Student: How does a small helical protein grip a surface where greasy side chains lie among charged ones? The target is an S-adenosyl-L-methionine-dependent methyltransferase from Mucorales, and the binder has 69 residues.

The target sequence is MAIEHPNAHVTGIDMADMFPTAIRPENVSFQLTNIIDGLPYDDNTFDFVHMRQLVVGLRATEWPSVLAEIFRVLKPGGLVQLVESDFTEMGQSQLIDAVLTTLHRAMQDRGQDPWIASKLQNLLSDTTFNDVQQETRSIEFGKDGDPIAGELLWSWKSAMRSLKPFLAHRLLKNPDEYSPVLERYFHECTHYHWHMKIWALSARKPTATSLAAASSSS

The starting binder is MKKLSYESMVEQLKNNPEIRSKFTEEQIAELIRYLKHMKSIIERFQGISFDDDIKKFDNLEEFYKYFFK

Predicted structure:
């Protein structure tokens, strides 16, 4: 749910509705291997590519090739939007820090980078994409009257439950205690106002004229 | 019951009277919502299909107990 209808629409606008041909998570079946091995589309096919929440799926080293593949399938002048979560805030409580450290280590052991969201602007700037724009929004868990905070809390609860096989034995001497400890963790996230930051980046594939000029000027 | 799968769990929650009697309508709706999201998370984190990952569970009740209890 949260991944397909995420509270991660930083601007409150789904940009895919503005383009006649678009790749979005809900209209393309994504396995990680499909993206890494190459999208089954020709060069210069889409006006818009939207990707979100790849932080838990990609190794740090795979981001450049994934960005290159997105660039390939976009038409000249086409737009990419990346929306990624940043769950790296520390210091609110010992339990919050322990849970997040456990998650970050589990991700790092798999070659993933929990801090990738804040690095995406640099990754895009190292490509031929232009017009790189970045927006961020900090979402406070438990904030009264904020429906986005409610959706985020729900989706984070679901994500942390899903990761029991990877986190419980790292976090706890008795992995069977994972669910009650996780409930205390969620309570503390709300009580101590833990934030998740959502990073939304967009960038544009140069037009055919711009691509030709860039090549000749090097 | 053969292999547990995302589709078989959703089907059971929607249509199986034995399973439905164990939950309220609100719980059933919430579980279907969780299953969709969990599938996405597990597939992104592991890079394998959800159905392959959950083969270790014999049935919906064992799956529920493991993740929610």
């Amino acid at each position: 749910m949260a991944i397909e209808h995420p509270n991660a629409h930083v601007t409150g606008i789904d940009m895919a509705d503005m383009f006649p041909t678009a790749i979005r998570p809900e209209n393309v079946s994504f396995q990680l291997t499909n993206i890494i091995d190459g999208l089954p589309y020709d060069d210069n096919t889409f006006d818009f590519v939207h990707m979100r929440q790849l932080v838990v799926g990609l190794r740090a080293t795979e981001w450049p090739s994934v960005l290159a593949e997105i660039f390939r399938v976009l038409k000249p002048g086409g737009l990419v939007q990346l929306v990624e979560s940043d769950f790296t805030e520390m210091g609110q409580s010992q339990l919050i820090d322990a849970v997040l450290t456990t998650l970050h280590r589990a991700m790092q052991d798999r070659g993933q980078d929990p801090w990738i969201a804040s690095k995406l602007q640099n990754l895009l700037s190292d490509t031929t994409f232009n017009d790189v724009q970045q927006e961020t929004r900090s979402i406070e868990f438990g904030k009264d009257g904020d429906p986005i905070a409610g959706e985020l809390l729900w989706s984070w609860k679901s994500a942390m439950r899903s990761l029991k096989p990877f986190l419980a034995h790292r976090l706890l001497k008795n992995p069977d205690e994972y669910s009650p400890v996780l409930e205390r963790y969620f309570h503390e996230c709300t009580h101590y106002h833990w934030h998740m930051k959502i990073w939304a980046l967009s960038a544009r594939k140069p037009t055919a004229t711009s691509l030709a000029a860039a090549s000749s000027s090097s | 019951m053969k292999k547990l799968s995302y589709e078989s769990m959703v089907e059971q929650l929607k249509n199986n009277p034995e399973i439905r009697s164990k939950f309220t309508e609100e719980q059933i709706a919430e579980l279907i919502r969780y299953l969709k999201h969990m599938k996405s998370i597990i597939e992104r984190f592991q890079g394998i299909s959800f159905d392959d990952d959950i083969k270790k569970f014999d049935n919906l009740e064992e799956f529920y107990k493991y993740f929610f209890k």

Tutor: It has to cover nonpolar patches without stranding nearby charges, here using its third and fifth helices. All structures and outcomes are computed, not measured: each effect comes from comparing predicted interfaces.

Student: The first round is R33Y. In the binder's third helix, Arg33 forms a salt bridge with the target's Glu151 and lies against its Trp154. What happens?

Tutor: The variant ranks far lower than the start. Tyrosine still touches Trp154 and hydrogen-bonds to Glu151, but a neutral hydroxyl probably cannot replace a charge pair. The binder's Glu30 also loses its hydrogen bond to Trp154.

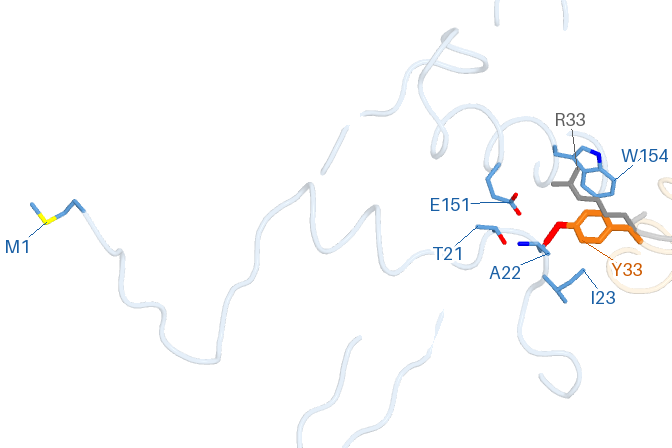
R33Y near the target's Glu151 and Trp154, with the old side chain gray, the new one orange and target residues blue. Only one of the repeated predictions is pictured each time, with dashes for its possible hydrogen bonds; some don't hold up in repeat predictions, and the text doesn't count them.

Student: What about Q46F+Y66L? The binder's Gln46 touches the target's Phe166 and makes a backbone hydrogen bond to Arg110. Tyr66, in the fifth helix, rests on Lys164 and Pro165, with a backbone bond to that lysine.

Tutor: That pair ranks far lower. No reliable binding arrangement is predicted, so contacts cannot explain the drop or divide the blame.

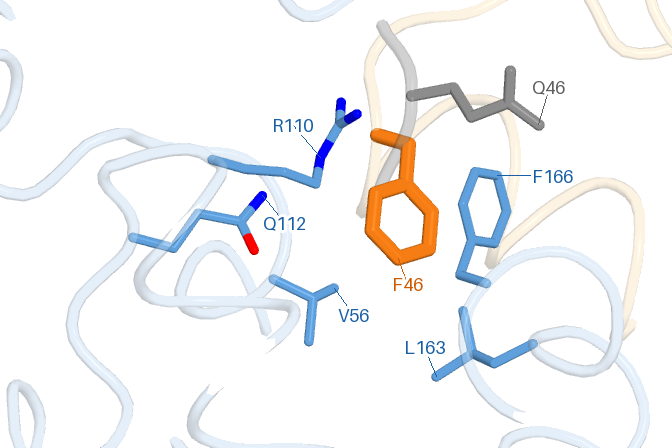
Q46F, laid onto the earlier design's pose, near the target's Arg110, Leu163 and Phe166.

Student: And E30P+Y34I? Both sit in the third helix and touch the target's Trp154, Glu30 with a hydrogen bond. Tyr34 also covers Ser158 and hydrogen-bonds to Arg161.

Tutor: It ranks lower. The binder's Pro30 makes no lasting contact, and Ile34 reaches only Trp154. Lost contacts may be responsible, or proline's tendency to disturb helices.

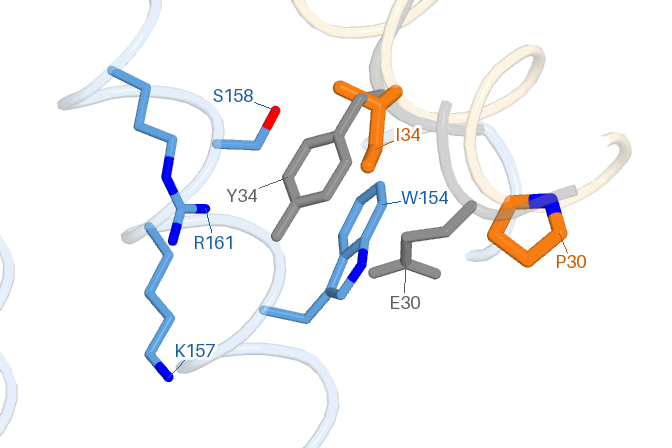
E30P+Y34I beside the target's Trp154, Ser158 and Arg161.

Student: Next is R33K+I42E, replacing the arginine that pairs with the target's Glu151 and an isoleucine that touches its Ser162.

Tutor: The design falls far lower in rank. The binder shifts, its Lys33 touches Trp154 without bridging to Glu151, and its Glu42 finds no stable partner. A positive charge evidently does not guarantee the bridge, though the new acid could also be costly.

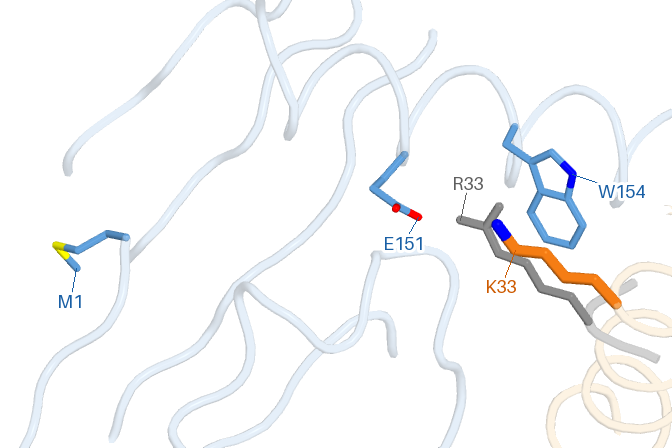
R33K near the target's Glu151 and Trp154.

Student: What does Q46I do? That replaces the glutamine against the target's Phe166, whose backbone bonds to Arg110.

Tutor: It ranks higher and becomes the running best. Isoleucine keeps the backbone bond and nestles against the target's Arg110, Leu163 and Phe166. The pose adjusts: the binder's Ile42 reaches Phe166, while its Phe45 trades packing against Arg110 and Phe166 for Val56 and Leu103. A compact hydrocarbon probably suits this greasy patch better than an amide. The phenylalanine tried earlier may have been too bulky, but it came with another substitution.

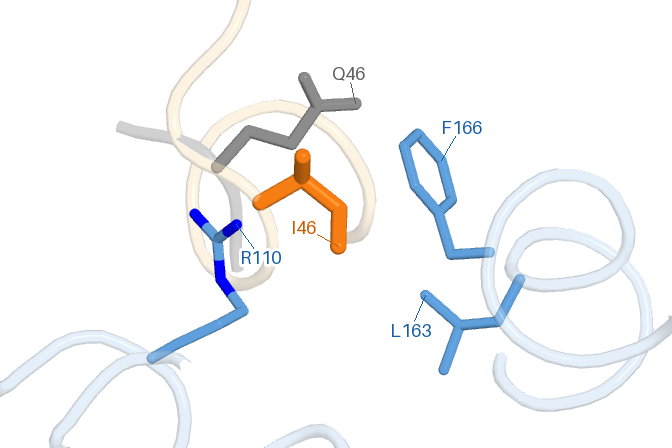
Q46I among the target's Arg110, Leu163 and Phe166.

Student: With Ile46 carried forward, how does R33H fare? Arg33 still meets the target's Glu151 and Trp154.

Tutor: It ranks lower than the running best. Histidine keeps the Trp154 contact but loses the salt bridge, and the binder's Glu30 lets go of Trp154. Being shorter and mostly neutral, histidine is probably a poor partner for the glutamate.

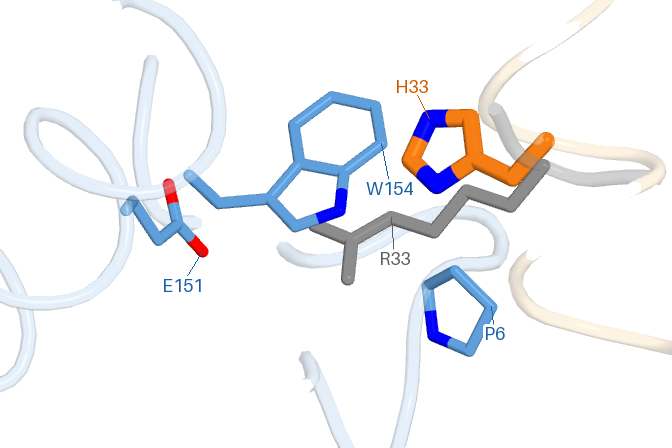
R33H beside the target's Glu151 and Trp154.

Student: Then Y34R? The binder's tyrosine lies across the target's Trp154, Ser158 and Arg161, hydrogen-bonding to that arginine.

Tutor: This one ranks far lower. The ring's contacts vanish, and the new positive charge sits close to Arg161. Repulsion likely compounds the lost packing.

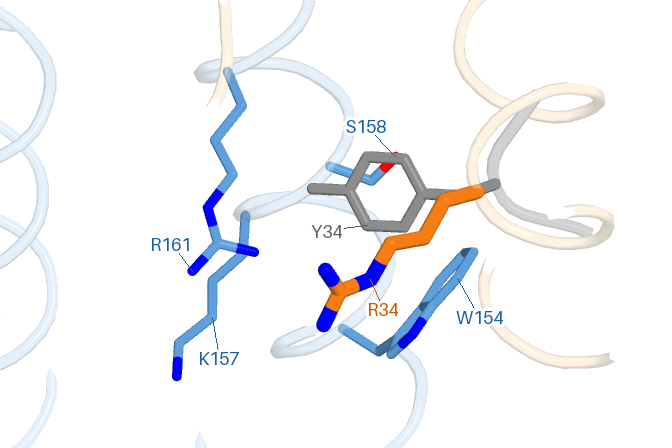
Y34R near the target's Trp154, Ser158 and Arg161.

Student: Consider Y34F+F67Y. It changes that same tyrosine on the target's Trp154, Ser158 and Arg161, plus a fifth-helix phenylalanine touching Ser162, Lys164 and Pro165.

Tutor: Together they rank higher, and both join Ile46 in the running best. The binder's Phe34 rests on Ser158 and Arg161 without the old hydrogen bond. Its Tyr67 keeps the earlier contacts and adds Arg161, through packing and a backbone hydrogen bond. Two rings may shelter that arginine well, but neither substitution can be credited separately.

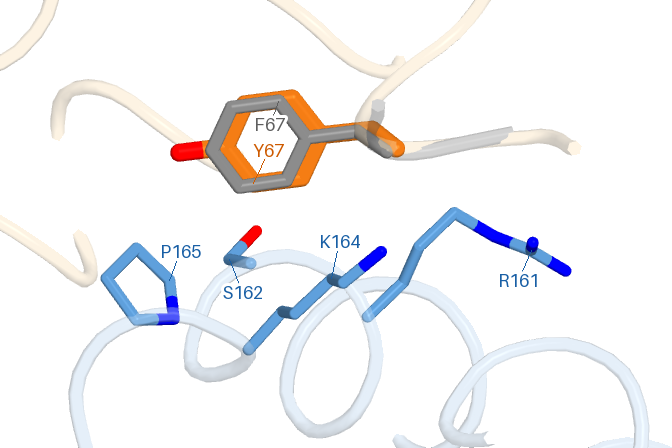
F67Y with the target's Arg161, Ser162, Lys164 and Pro165.

Student: How about F34N+Y66F? The binder's Phe34 covers the target's Ser158 and Arg161, while Tyr66 holds Lys164 and Pro165.

Tutor: The result ranks lower. Phe66 preserves the tyrosine's contacts. Asn34 touches Trp154 and hydrogen-bonds to Ser158, but leaves Arg161, as does the binder's Tyr67. That points toward the missing ring at 34, without isolating it.

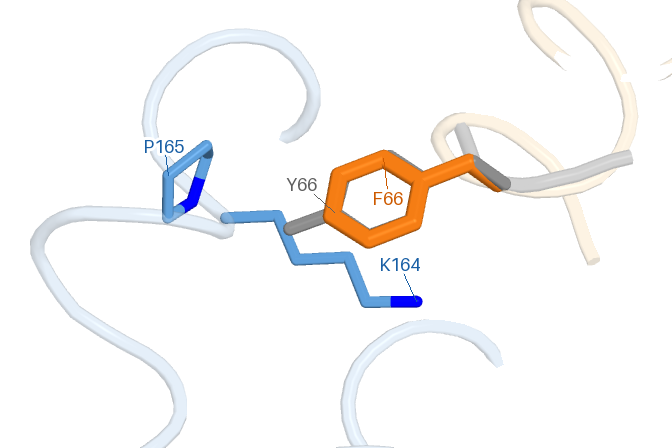
Y66F against the target's Lys164 and Pro165.

Student: And E30L+F34S? The binder's Glu30 hydrogen-bonds to the target's Trp154, and Phe34 again starts on Ser158 and Arg161.

Tutor: The rank is far lower. Leu30 has no consistent contact, Ser34 only grazes Trp154 and Ser158, and the binder's Tyr67 loses its backbone bond to Arg161. Leucine has no side-chain hydrogen-bonding group, and serine is probably too small to replace a ring. Either could contribute.

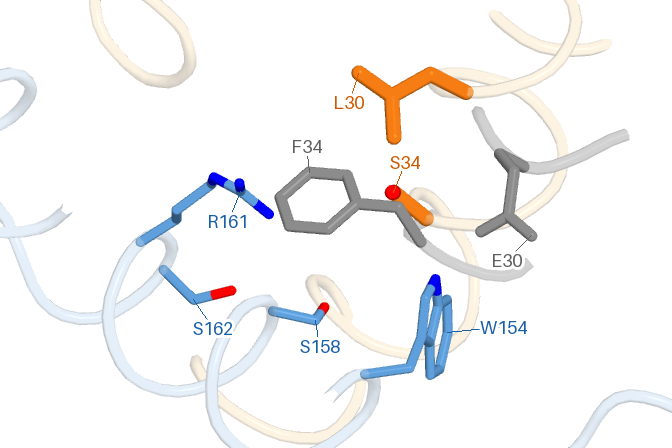
E30L+F34S near the target's Trp154, Ser158 and Arg161.

Student: What of F45E+Y67Q? The binder's Phe45 sits among the target's Val56, Leu103, Met107, Gln112 and Leu163, with a backbone bond to Arg110. Tyr67 spans Arg161, Ser162, Lys164 and Pro165.

Tutor: They rank far lower, and the prediction settles on no dependable pose. Burying a carboxylate in that largely nonpolar pocket would presumably be expensive, but the ring at 67 disappears too, so the cause stays uncertain.

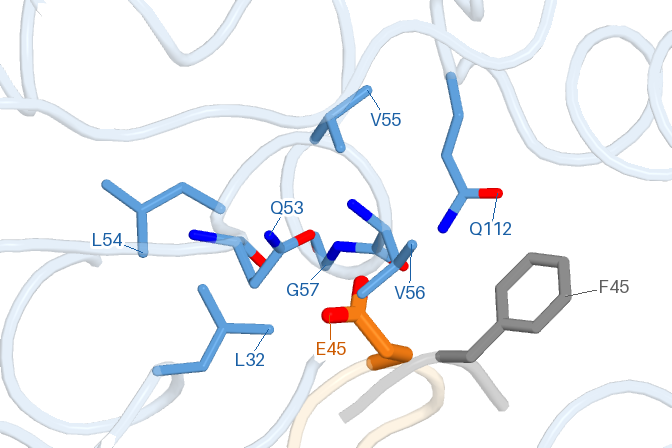
F45E, laid onto the earlier design's pose, near the target's Leu32, Val56 and Gln112.

Student: Now R44I. In the running best, the binder's Arg44 only brushes the target's Leu32, Val56 and Gly57.

Tutor: It ranks about level, so arginine stays. Isoleucine just skims Val56 and Gly57, suggesting that neither side chain contributes much at this edge.

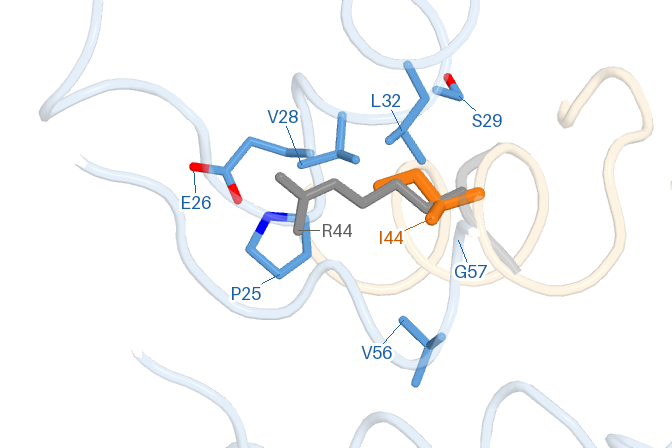
R44I near the target's Leu32, Val56 and Gly57.

Student: What happens with I41V+F68M? The binder's Ile41 contacts the target's Ala159, Ser162 and Leu163, and Phe68 leans on Arg161.

Tutor: The ranking hardly moves, and neither is kept. Valine retains all of isoleucine's partners, while methionine makes no persistent contact. The binder's Tyr67 also loses its backbone bond to Arg161, so both that bond and the ring at 68 look dispensable in this combination.

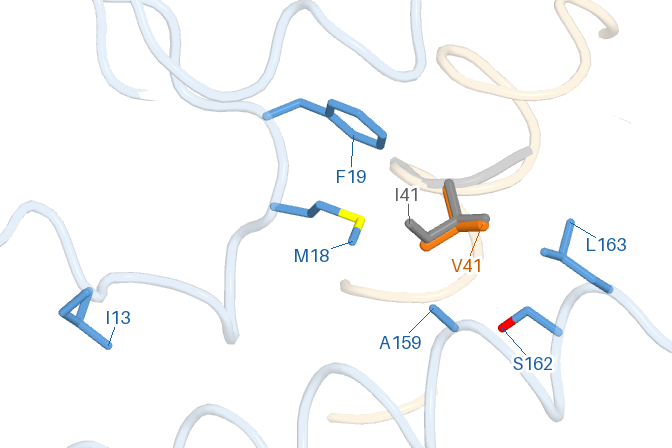
I41V beside the target's Ala159, Ser162 and Leu163.

Student: And K69Y? The binder's terminal lysine, in a loop, scarcely reaches the target's Ser179.

Tutor: Its rank is essentially unchanged, and lysine remains. Tyrosine makes only glancing contact with the target's Asp176, Ser179 and Pro180, probably too little to matter.

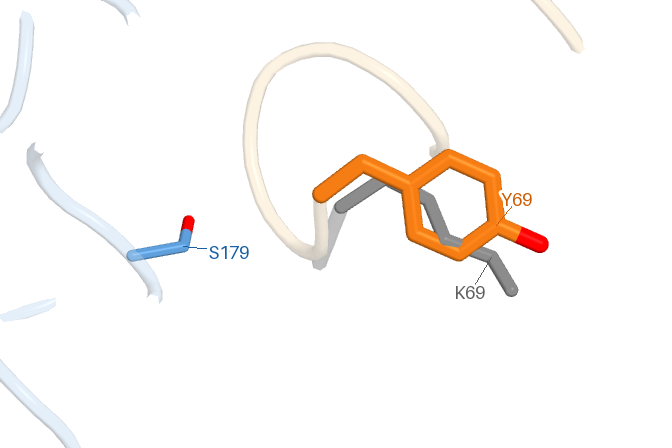
K69Y near the target's Ser179.

Student: How does R33F+I41Q do? The binder's Arg33 bridges to the target's Glu151 and lies on Trp154, while Ile41 sits against Ala159, Ser162 and Leu163.

Tutor: It ranks far lower. Phe33 spreads over Trp154, Ser155 and Ser158 but cannot pair with Glu151. Gln41 leaves the isoleucine's patch and merely brushes Gln53 and Val56. A new salt bridge from the binder's Glu30 to Arg161 does not rescue the design. Losing the original bridge and the nonpolar packing could both matter.

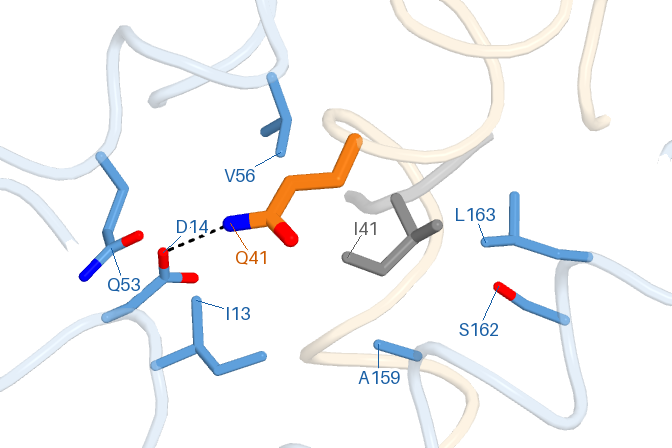
I41Q with the target's Gln53, Val56, Ala159, Ser162 and Leu163.

Student: Which design comes out best overall?

Tutor: The one carrying Y34F+Q46I+F67Y. It ranks far higher than the start, and its interface is predicted with confidence.

Its sequence is MKKLSYESMVEQLKNNPEIRSKFTEEQIAELIRFLKHMKSIIERFIGISFDDDIKKFDNLEEFYKYYFK

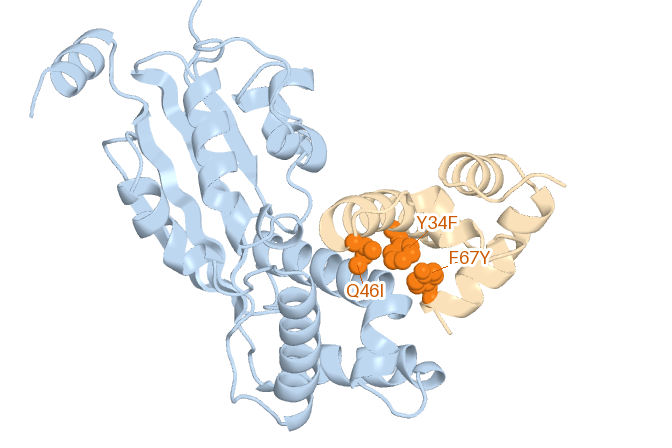
The whole final complex, with the target pale blue, the binder pale orange and side chains that differ from the start as orange spheres.

Student: So what does this target want from a binder?

Tutor: The predictions favor arginine at binder position 33, paired with the target's Glu151 and lying on Trp154. Every variant replacing it ranks lower. They also favor a ring at 34 over the target's Ser158 and Arg161, and a compact nonpolar residue at 41, either isoleucine or valine. Isoleucine at 46, against the target's Leu163 and Phe166, is the one gain traced to a single substitution.

The best model also places the binder's Phe45 in the pocket around the target's Leu103 and Met107, and rings at 66 and 67 over Pro165, though these positions change only in pairs of substitutions. The same caution applies to the binder's Glu30, bonded to Trp154. Its His37 contacts the target's Trp154, Ser155, Ser158 and Ala159 but is never varied. Positions 44, 68 and 69 look tolerant.

Above all, the predictions favor keeping the salt bridge and avoiding positive charge at 34, beside the target's Arg161. More tentatively, they argue against small side chains at 34 and polar or charged ones at 41, 42 and 45.